Interviewer: The target is a tail terminator from Rhodobacterales: MIRESDISDALAARLEEVVGIPAIIWENEDAEPNPEEEYIVVELVRLPPQDATLNGDGTVQRGFMQAAVLTELGQLARRGERLAENIAEHFPKALKLAVPGGKITINRPAFIGKGYRDGTHWRVPVHIHYQAS

The starting design is a 63-residue minibinder: PSQEELDIAIAMRLEAYRRLRAFRRKYPSSKERRSPEYQEEREFIREMLILFSKLEEELDEQN

The predicted pose of the binder on its target:
């Protein structure tokens, strides 16, 4: 079994590498960006492990990272979508991220959801699915 | 490059991110995170993460 904190940190570290990425705020943080500021809201959603044997060997940990791109309203919706595309391109299917005890594999193409207005920002969600073994 | 070198690069990348995570706790608000002090440290750590990510990739390809 790979440590869940190492999975979280490895995915977050990979996200920080994205060219031009704005401030990253975790869902559980108490931050209040101004309407003109761009930022990423991140949540890690863990799913029940798959393919466990009776002894627990061969367990595949899995889940997805939700990375929502928040950009200024009234600007081109394309700004948020381009940043979301940069994130998606940095997490291509079959990407492997080494961690103590194994690796994380991006097991699906990143999904960019439809953008929409969220309060004072335009929101574009990105879902990055992974497994770890 | 060896498995030991790959393990070291992995550990260094994770430690660099954990340093950023710990630093971020000292700047809990968006306003504080706009400061030059925060931005400079974040950018420094990002450069380290990118460097270690490239090193991991090169070492993994050679193994």
């Amino acid at each position: 079994m790979i440590r869940e904190s190492d999975i979280s940190d490895a995915l977050a570290a990979r996200l920080e590498e994205v060219v031009g990425i704005p401030a990253i705020i975790w869902e559980n943080e108490d931050a209040e960006p101004n309407p003109e500021e761009e930022y990423i809201v991140v949540e890690l959603v863990r799913l029940p492990p798959q393919d466990a044997t009776l002894n627990g060997d061969g367990t595949v940990q899995r889940g997805f990272m939700q990375a929502a791109v928040l950009t200024e309203l009234g600007q081109l919706a394309r700004r948020g979508e381009r940043l979301a595309e940069n994130i998606a391109e940095h997490f291509p299917k079959a990407l492997k991220l080494a961690v103590p005890g194994g690796k994380i594999t991006i097991n699906r193409p990143a999904f960019i959801g439809k953008g929409y207005r969220d309060g004072t920002h335009w929101r574009v969600p990105v879902h990055i699915h992974y497994q770890a073994s | 490059p060896s498995q030991e070198e790959l393990d070291i690069a992995i550990a260094m990348r994770l430690e660099a991110y954990r340093r950023l995570r710990a630093f971020r706790r000292k700047y809990p608000s968006s306003k504080e995170r706009r400061s030059p002090e925060y931005q400079e440290e974040r950018e420094f750590i990002r450069e380290m993460l990118i460097l270690f990510s490239k090193l991991e990739e090169e070492l993994d390809e050679q193994n």

How does it sit?

Designer: Binder helices 1 and 3 lie against the target helix running from Asp6 to Glu17, with arginines meeting its acidic side chains. Helix 1 also reaches the target's Ala98 to Pro100 stretch, and helix 2 lies near target Pro33 and Glu37. Every structure and binding outcome here is a computer prediction, not a measurement.

Interviewer: Take Arg24Trp, in helix 1.

Designer: Arg24 forms a salt bridge with target Glu16. Without it, predicted binding is much weaker. The tryptophan touches target Ile25 and Ala31, which apparently cannot repay the lost charge pairing.

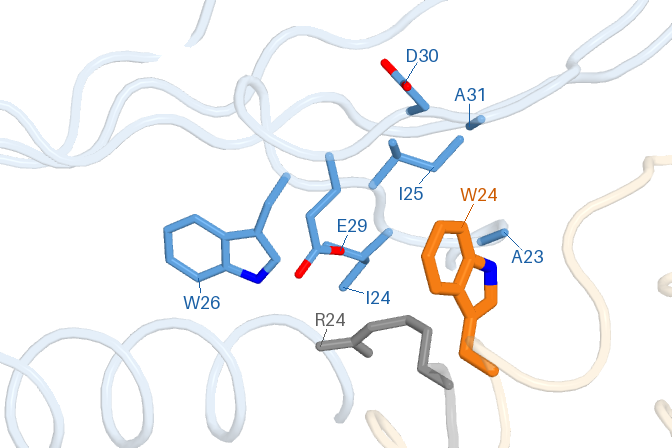
Arg24Trp near target Ile25 and Ala31, with the old side chain gray, the new one orange and target residues blue. Throughout, dashed lines are the polar contacts of just the one model drawn; the discussion ignores those that don't recur across predictions.

Interviewer: What about Tyr17Ile with Arg34Gln?

Designer: Tyr17 covers target Asp9, Ala12, Ala13 and Glu16, while Arg34 pairs with target Glu37. The modelled interface improves, making this mutant the template. Ile17 keeps those contacts except Glu16, and Gln34 has no steady partner. A compact hydrophobe may suit the alanines, though neither replacement is isolated.

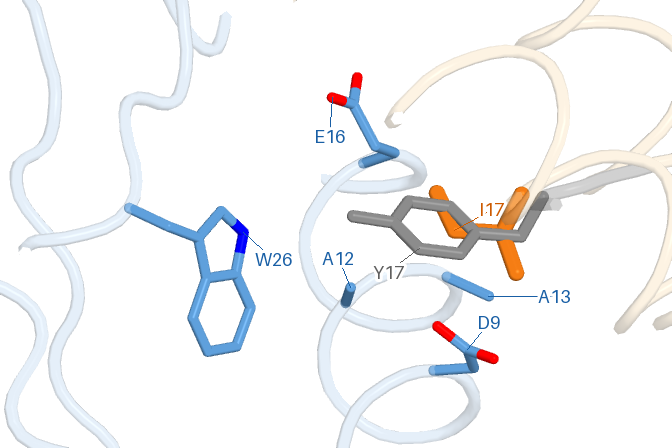
Tyr17Ile beside target Asp9, Ala12, Ala13 and Glu16.

Interviewer: And Ile17Leu with Ser53Thr?

Designer: Ile17 sits on that alanine patch, and Ser53, in helix 3, hydrogen-bonds to target Glu17. The pair is predicted to be strongly deleterious. No reliable binding arrangement emerges, so contacts cannot explain it.

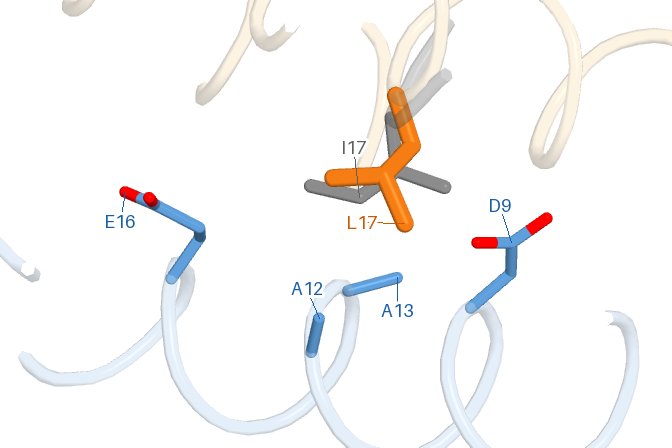
Ile17Leu with target Asp9, Ala12, Ala13 and Glu16.

Interviewer: How about Pro28Asp with Glu56Asp?

Designer: Pro28, in a loop, makes a backbone hydrogen bond with target Glu32, and Glu56 grazes target Ala98. This mutant is expected to hurt badly. Both contacts persist, leaving the cause unclear.

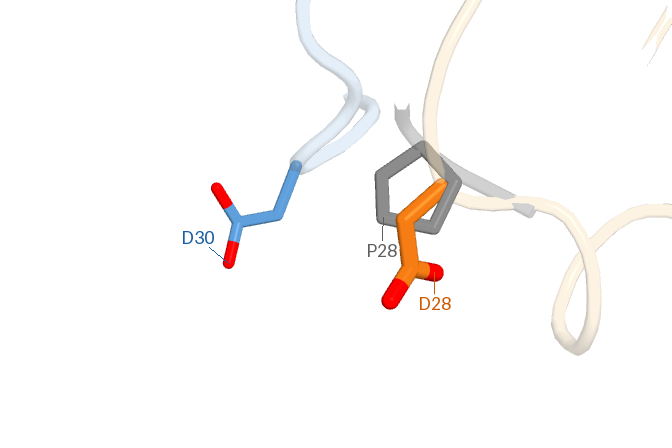
Pro28Asp near target Asp30.

Interviewer: What does Ser53Asp do?

Designer: It replaces the serine bonded to target Glu17, and the modelled interface deteriorates sharply. Asp53 gains a salt bridge with target Arg14, but repulsion from nearby Glu17 probably outweighs it.

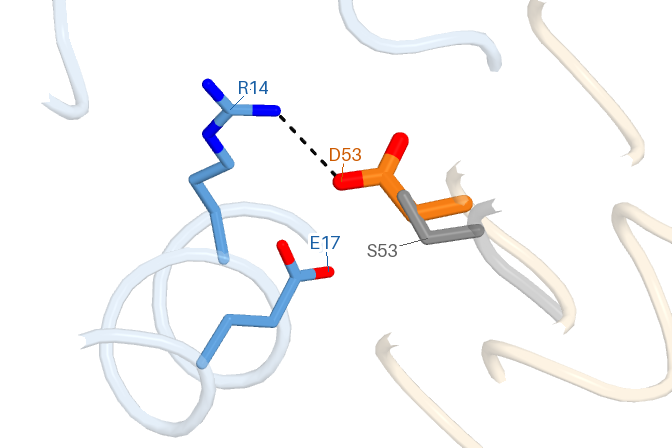
Ser53Asp beside target Arg14 and Glu17.

Interviewer: Back in helix 1, Leu14Asn?

Designer: Leu14 nestles among target Asp6, Asp9, Ala10 and Pro100. Predicted binding is far weaker with asparagine, which only skims the site. A short polar side chain probably fills it poorly.

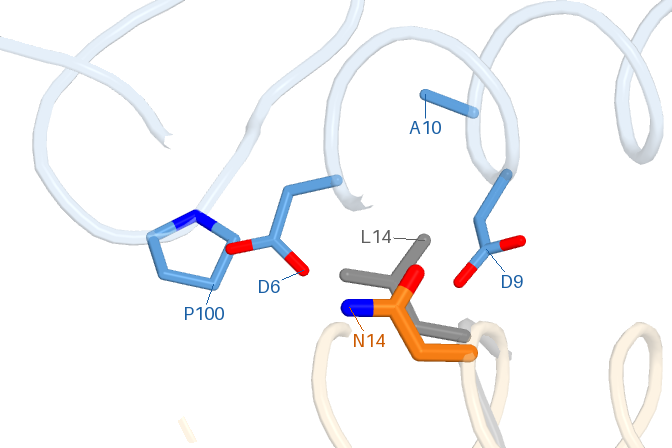
Leu14Asn among target Asp6, Asp9, Ala10 and Pro100.

Interviewer: Next door, Arg13Tyr?

Designer: Arg13 donates a hydrogen bond to the backbone of target Ala98. The replacement is predicted to be highly deleterious. The complex is too uncertain to interpret, although losing that bond may contribute.

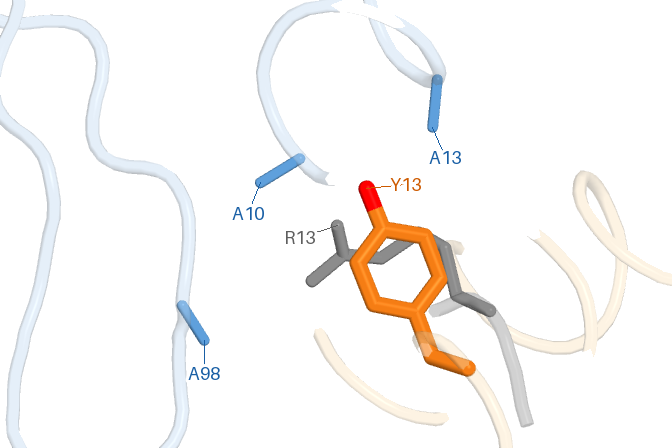
Arg13Tyr near target Ala10, Ala13 and Ala98.

Interviewer: And Arg13Glu with Ile17Tyr?

Designer: These replace the Ala98 partner and the isoleucine on the alanine patch. Together they are expected to hurt greatly. Tyr17 reaches target Glu16 again, while Glu13 loses the backbone bond and approaches target Glu17. Repulsion is plausible, but either replacement could contribute.

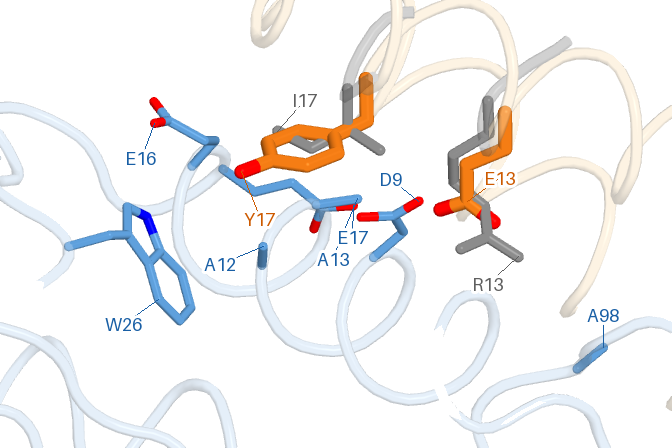
Arg13Glu and Ile17Tyr with target Ala13, Glu16, Glu17 and Ala98.

Interviewer: What of Ile17Val with Arg42Gln?

Designer: Ile17 covers the alanines, and Arg42, in helix 3, bonds to target Glu16 and the backbone of target Ile21 and Pro22. The combination is predicted to be neutral, so the template stays. Val17 keeps the same partners, and Gln42 has no steady one. Binder Arg46 now pairs with Glu16, perhaps compensating.

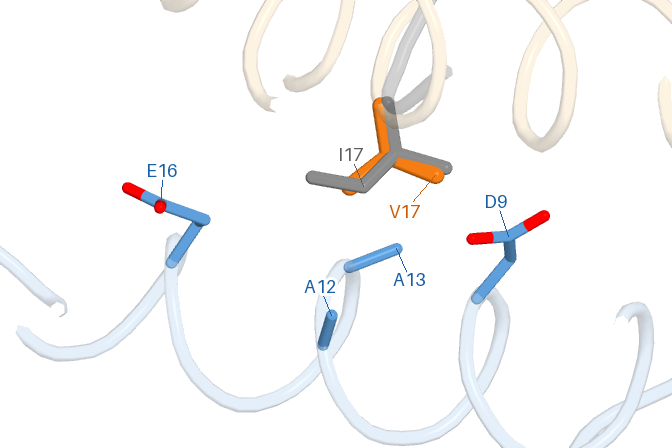
Ile17Val beside target Asp9, Ala12, Ala13 and Glu16.

Interviewer: In helix 2, Arg33Asn?

Designer: In the template, Arg33 pairs with target Glu37. Predicted binding is weaker for the mutant. Asparagine, shorter and uncharged, finds no lasting contact, suggesting that reach or charge matters here.

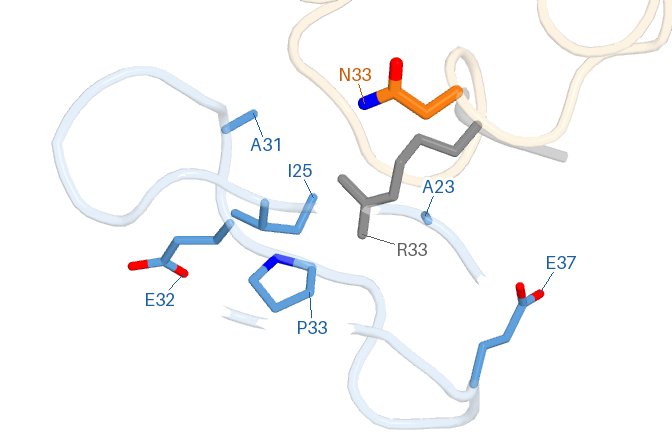
Arg33Asn near target Ile25, Pro33 and Glu37.

Interviewer: Consider Leu14Gly with Gln34Phe.

Designer: Leu14 fills the site beside target Pro100, while Gln34 has no steady partner. The modelled interface deteriorates severely. The binder shifts, with Phe34 meeting target Ala23, Ile25, Pro33, Glu37 and Tyr39 and Gly14 holding nothing. Emptying the leucine's site may be costly, though the effects are entangled.

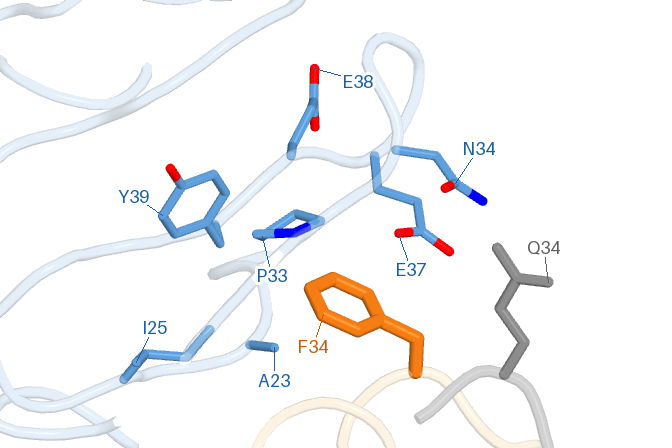
Gln34Phe near target Ile25, Pro33, Glu37 and Tyr39.

Interviewer: And Leu14Tyr with Arg33Tyr?

Designer: These replace the same leucine and the arginine paired with target Glu37. Predicted binding is much weaker. Tyr14 adds target Val99 and a bond to the Asp6 backbone, and Tyr33 touches target Ala23, Ile25 and Ala31. However, binder Ile10 loses Val99 and Arg13 loses Ala98, so added bulk may displace useful contacts.

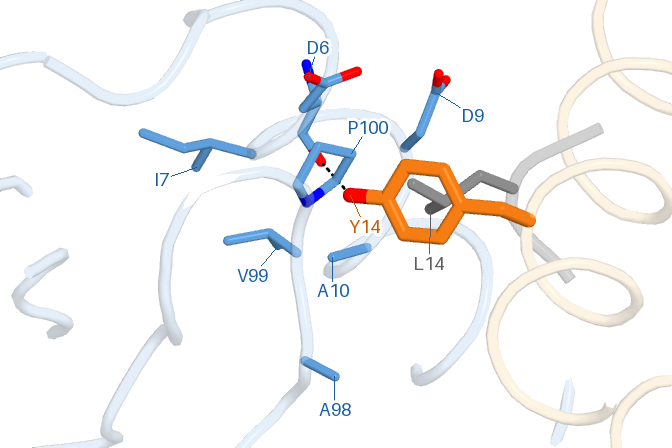
Leu14Tyr among target Asp6, Ala10, Val99 and Pro100.

Interviewer: What happens with Arg21Asn?

Designer: Arg21, in helix 1, bonds to target Ser8 and Asp9 and leans against Ala12 and Trp26. Replacing it is expected to hurt. Asn21 only brushes Asp9, presumably lacking the length and charge for that network.

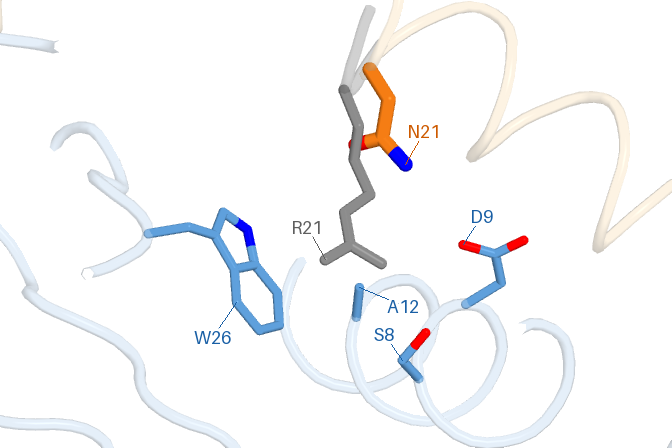
Arg21Asn near target Ser8, Asp9, Ala12 and Trp26.

Interviewer: In helix 3, Leu49Arg?

Designer: Leu49 rests against target Ala13 and Glu16. Arginine there is predicted to be very deleterious. No dependable placement of the binder appears, so I can only suspect that burying charge against alanine is costly.

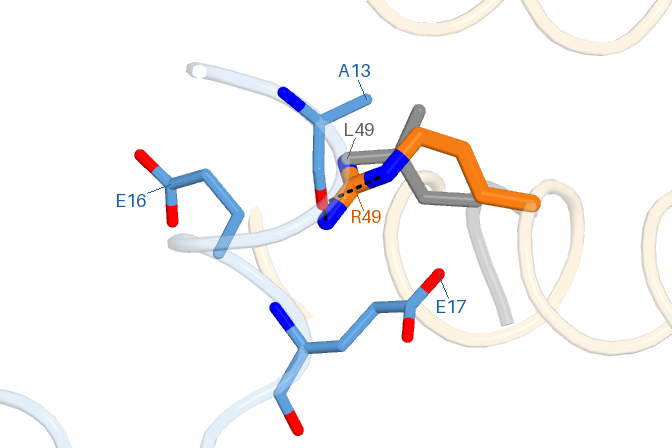
Leu49Arg with target Ala13, Glu16 and Glu17.

Interviewer: What about Ser30Leu, in helix 2?

Designer: Ser30 hydrogen-bonds to target Asn34 and Glu37. The replacement is predicted to be beneficial, and this mutant becomes the template. Leu30 settles against target Ile25, Pro33, Glu37 and Tyr39, probably burying a largely nonpolar patch. Binder Arg33 trades Glu37 for target Glu29, Ile25 and the Ile24 backbone.

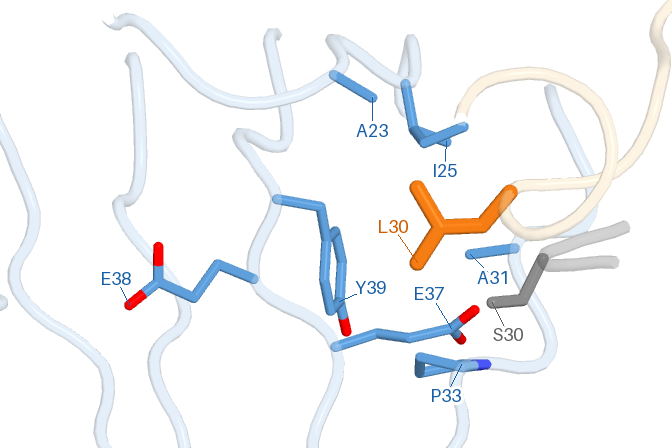
Ser30Leu beside target Ile25, Pro33, Glu37 and Tyr39.

Interviewer: And Ile8Ala with Leu14Phe?

Designer: Ile8 has no steady target contact, while Leu14 now touches target Asp9, Ala10 and Pro100. The modelled interface deteriorates. Ala8 also lacks a partner, and Phe14 moves toward target Ala98 and Val99, while binder Ile10 loses Val99 and Arg18 loses Asp6. The ring may crowd this site, though Ala8 could contribute.

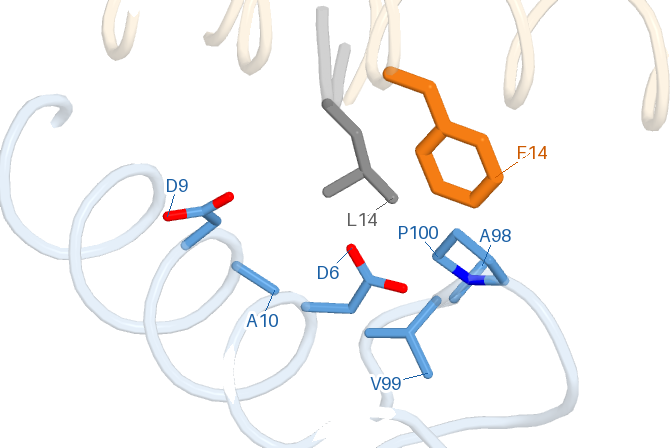
Leu14Phe near target Ala10, Ala98, Val99 and Pro100.

Interviewer: Which design comes out best overall?

Designer: The one carrying Tyr17Ile, Ser30Leu and Arg34Gln, with a confidently modelled interface and predicted binding far stronger than at the start: PSQEELDIAIAMRLEAIRRLRAFRRKYPSLKERQSPEYQEEREFIREMLILFSKLEEELDEQN

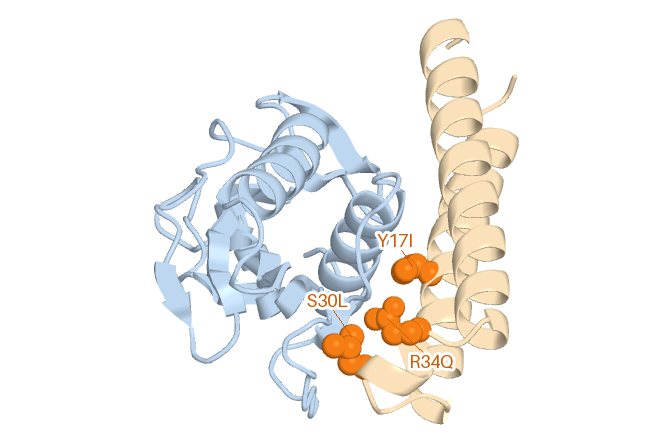
The final complex, with the target pale blue, the binder pale orange and side chains differing from the start as orange spheres.

Interviewer: So what does this target want from a binder?

Designer: The predictions favor aliphatic side chains on its nonpolar patches: binder Leu14 by target Ala10 and Pro100, Ile17 or perhaps valine over Ala12 and Ala13, Leu49 on Ala13, and Leu30 against Ile25, Pro33 and Tyr39. Binder Ile10 adds contact with target Ala98 and Val99.

Around those, they favor long, positive side chains: binder Arg18 and Arg21 at target Asp9, Arg24 at Glu16, Arg33 at Glu29, and Arg13 at the Ala98 backbone. Binder Arg34 and Arg42 look more dispensable, though each is replaced only alongside another residue.

They disfavor acidic residues near target Glu17, arginine at binder position 49, and asparagine at 14, 21 or 33. Mutants with glycine or an aromatic ring at 14, or a ring at 13 or 24, also fare worse, even where a ring finds new contacts.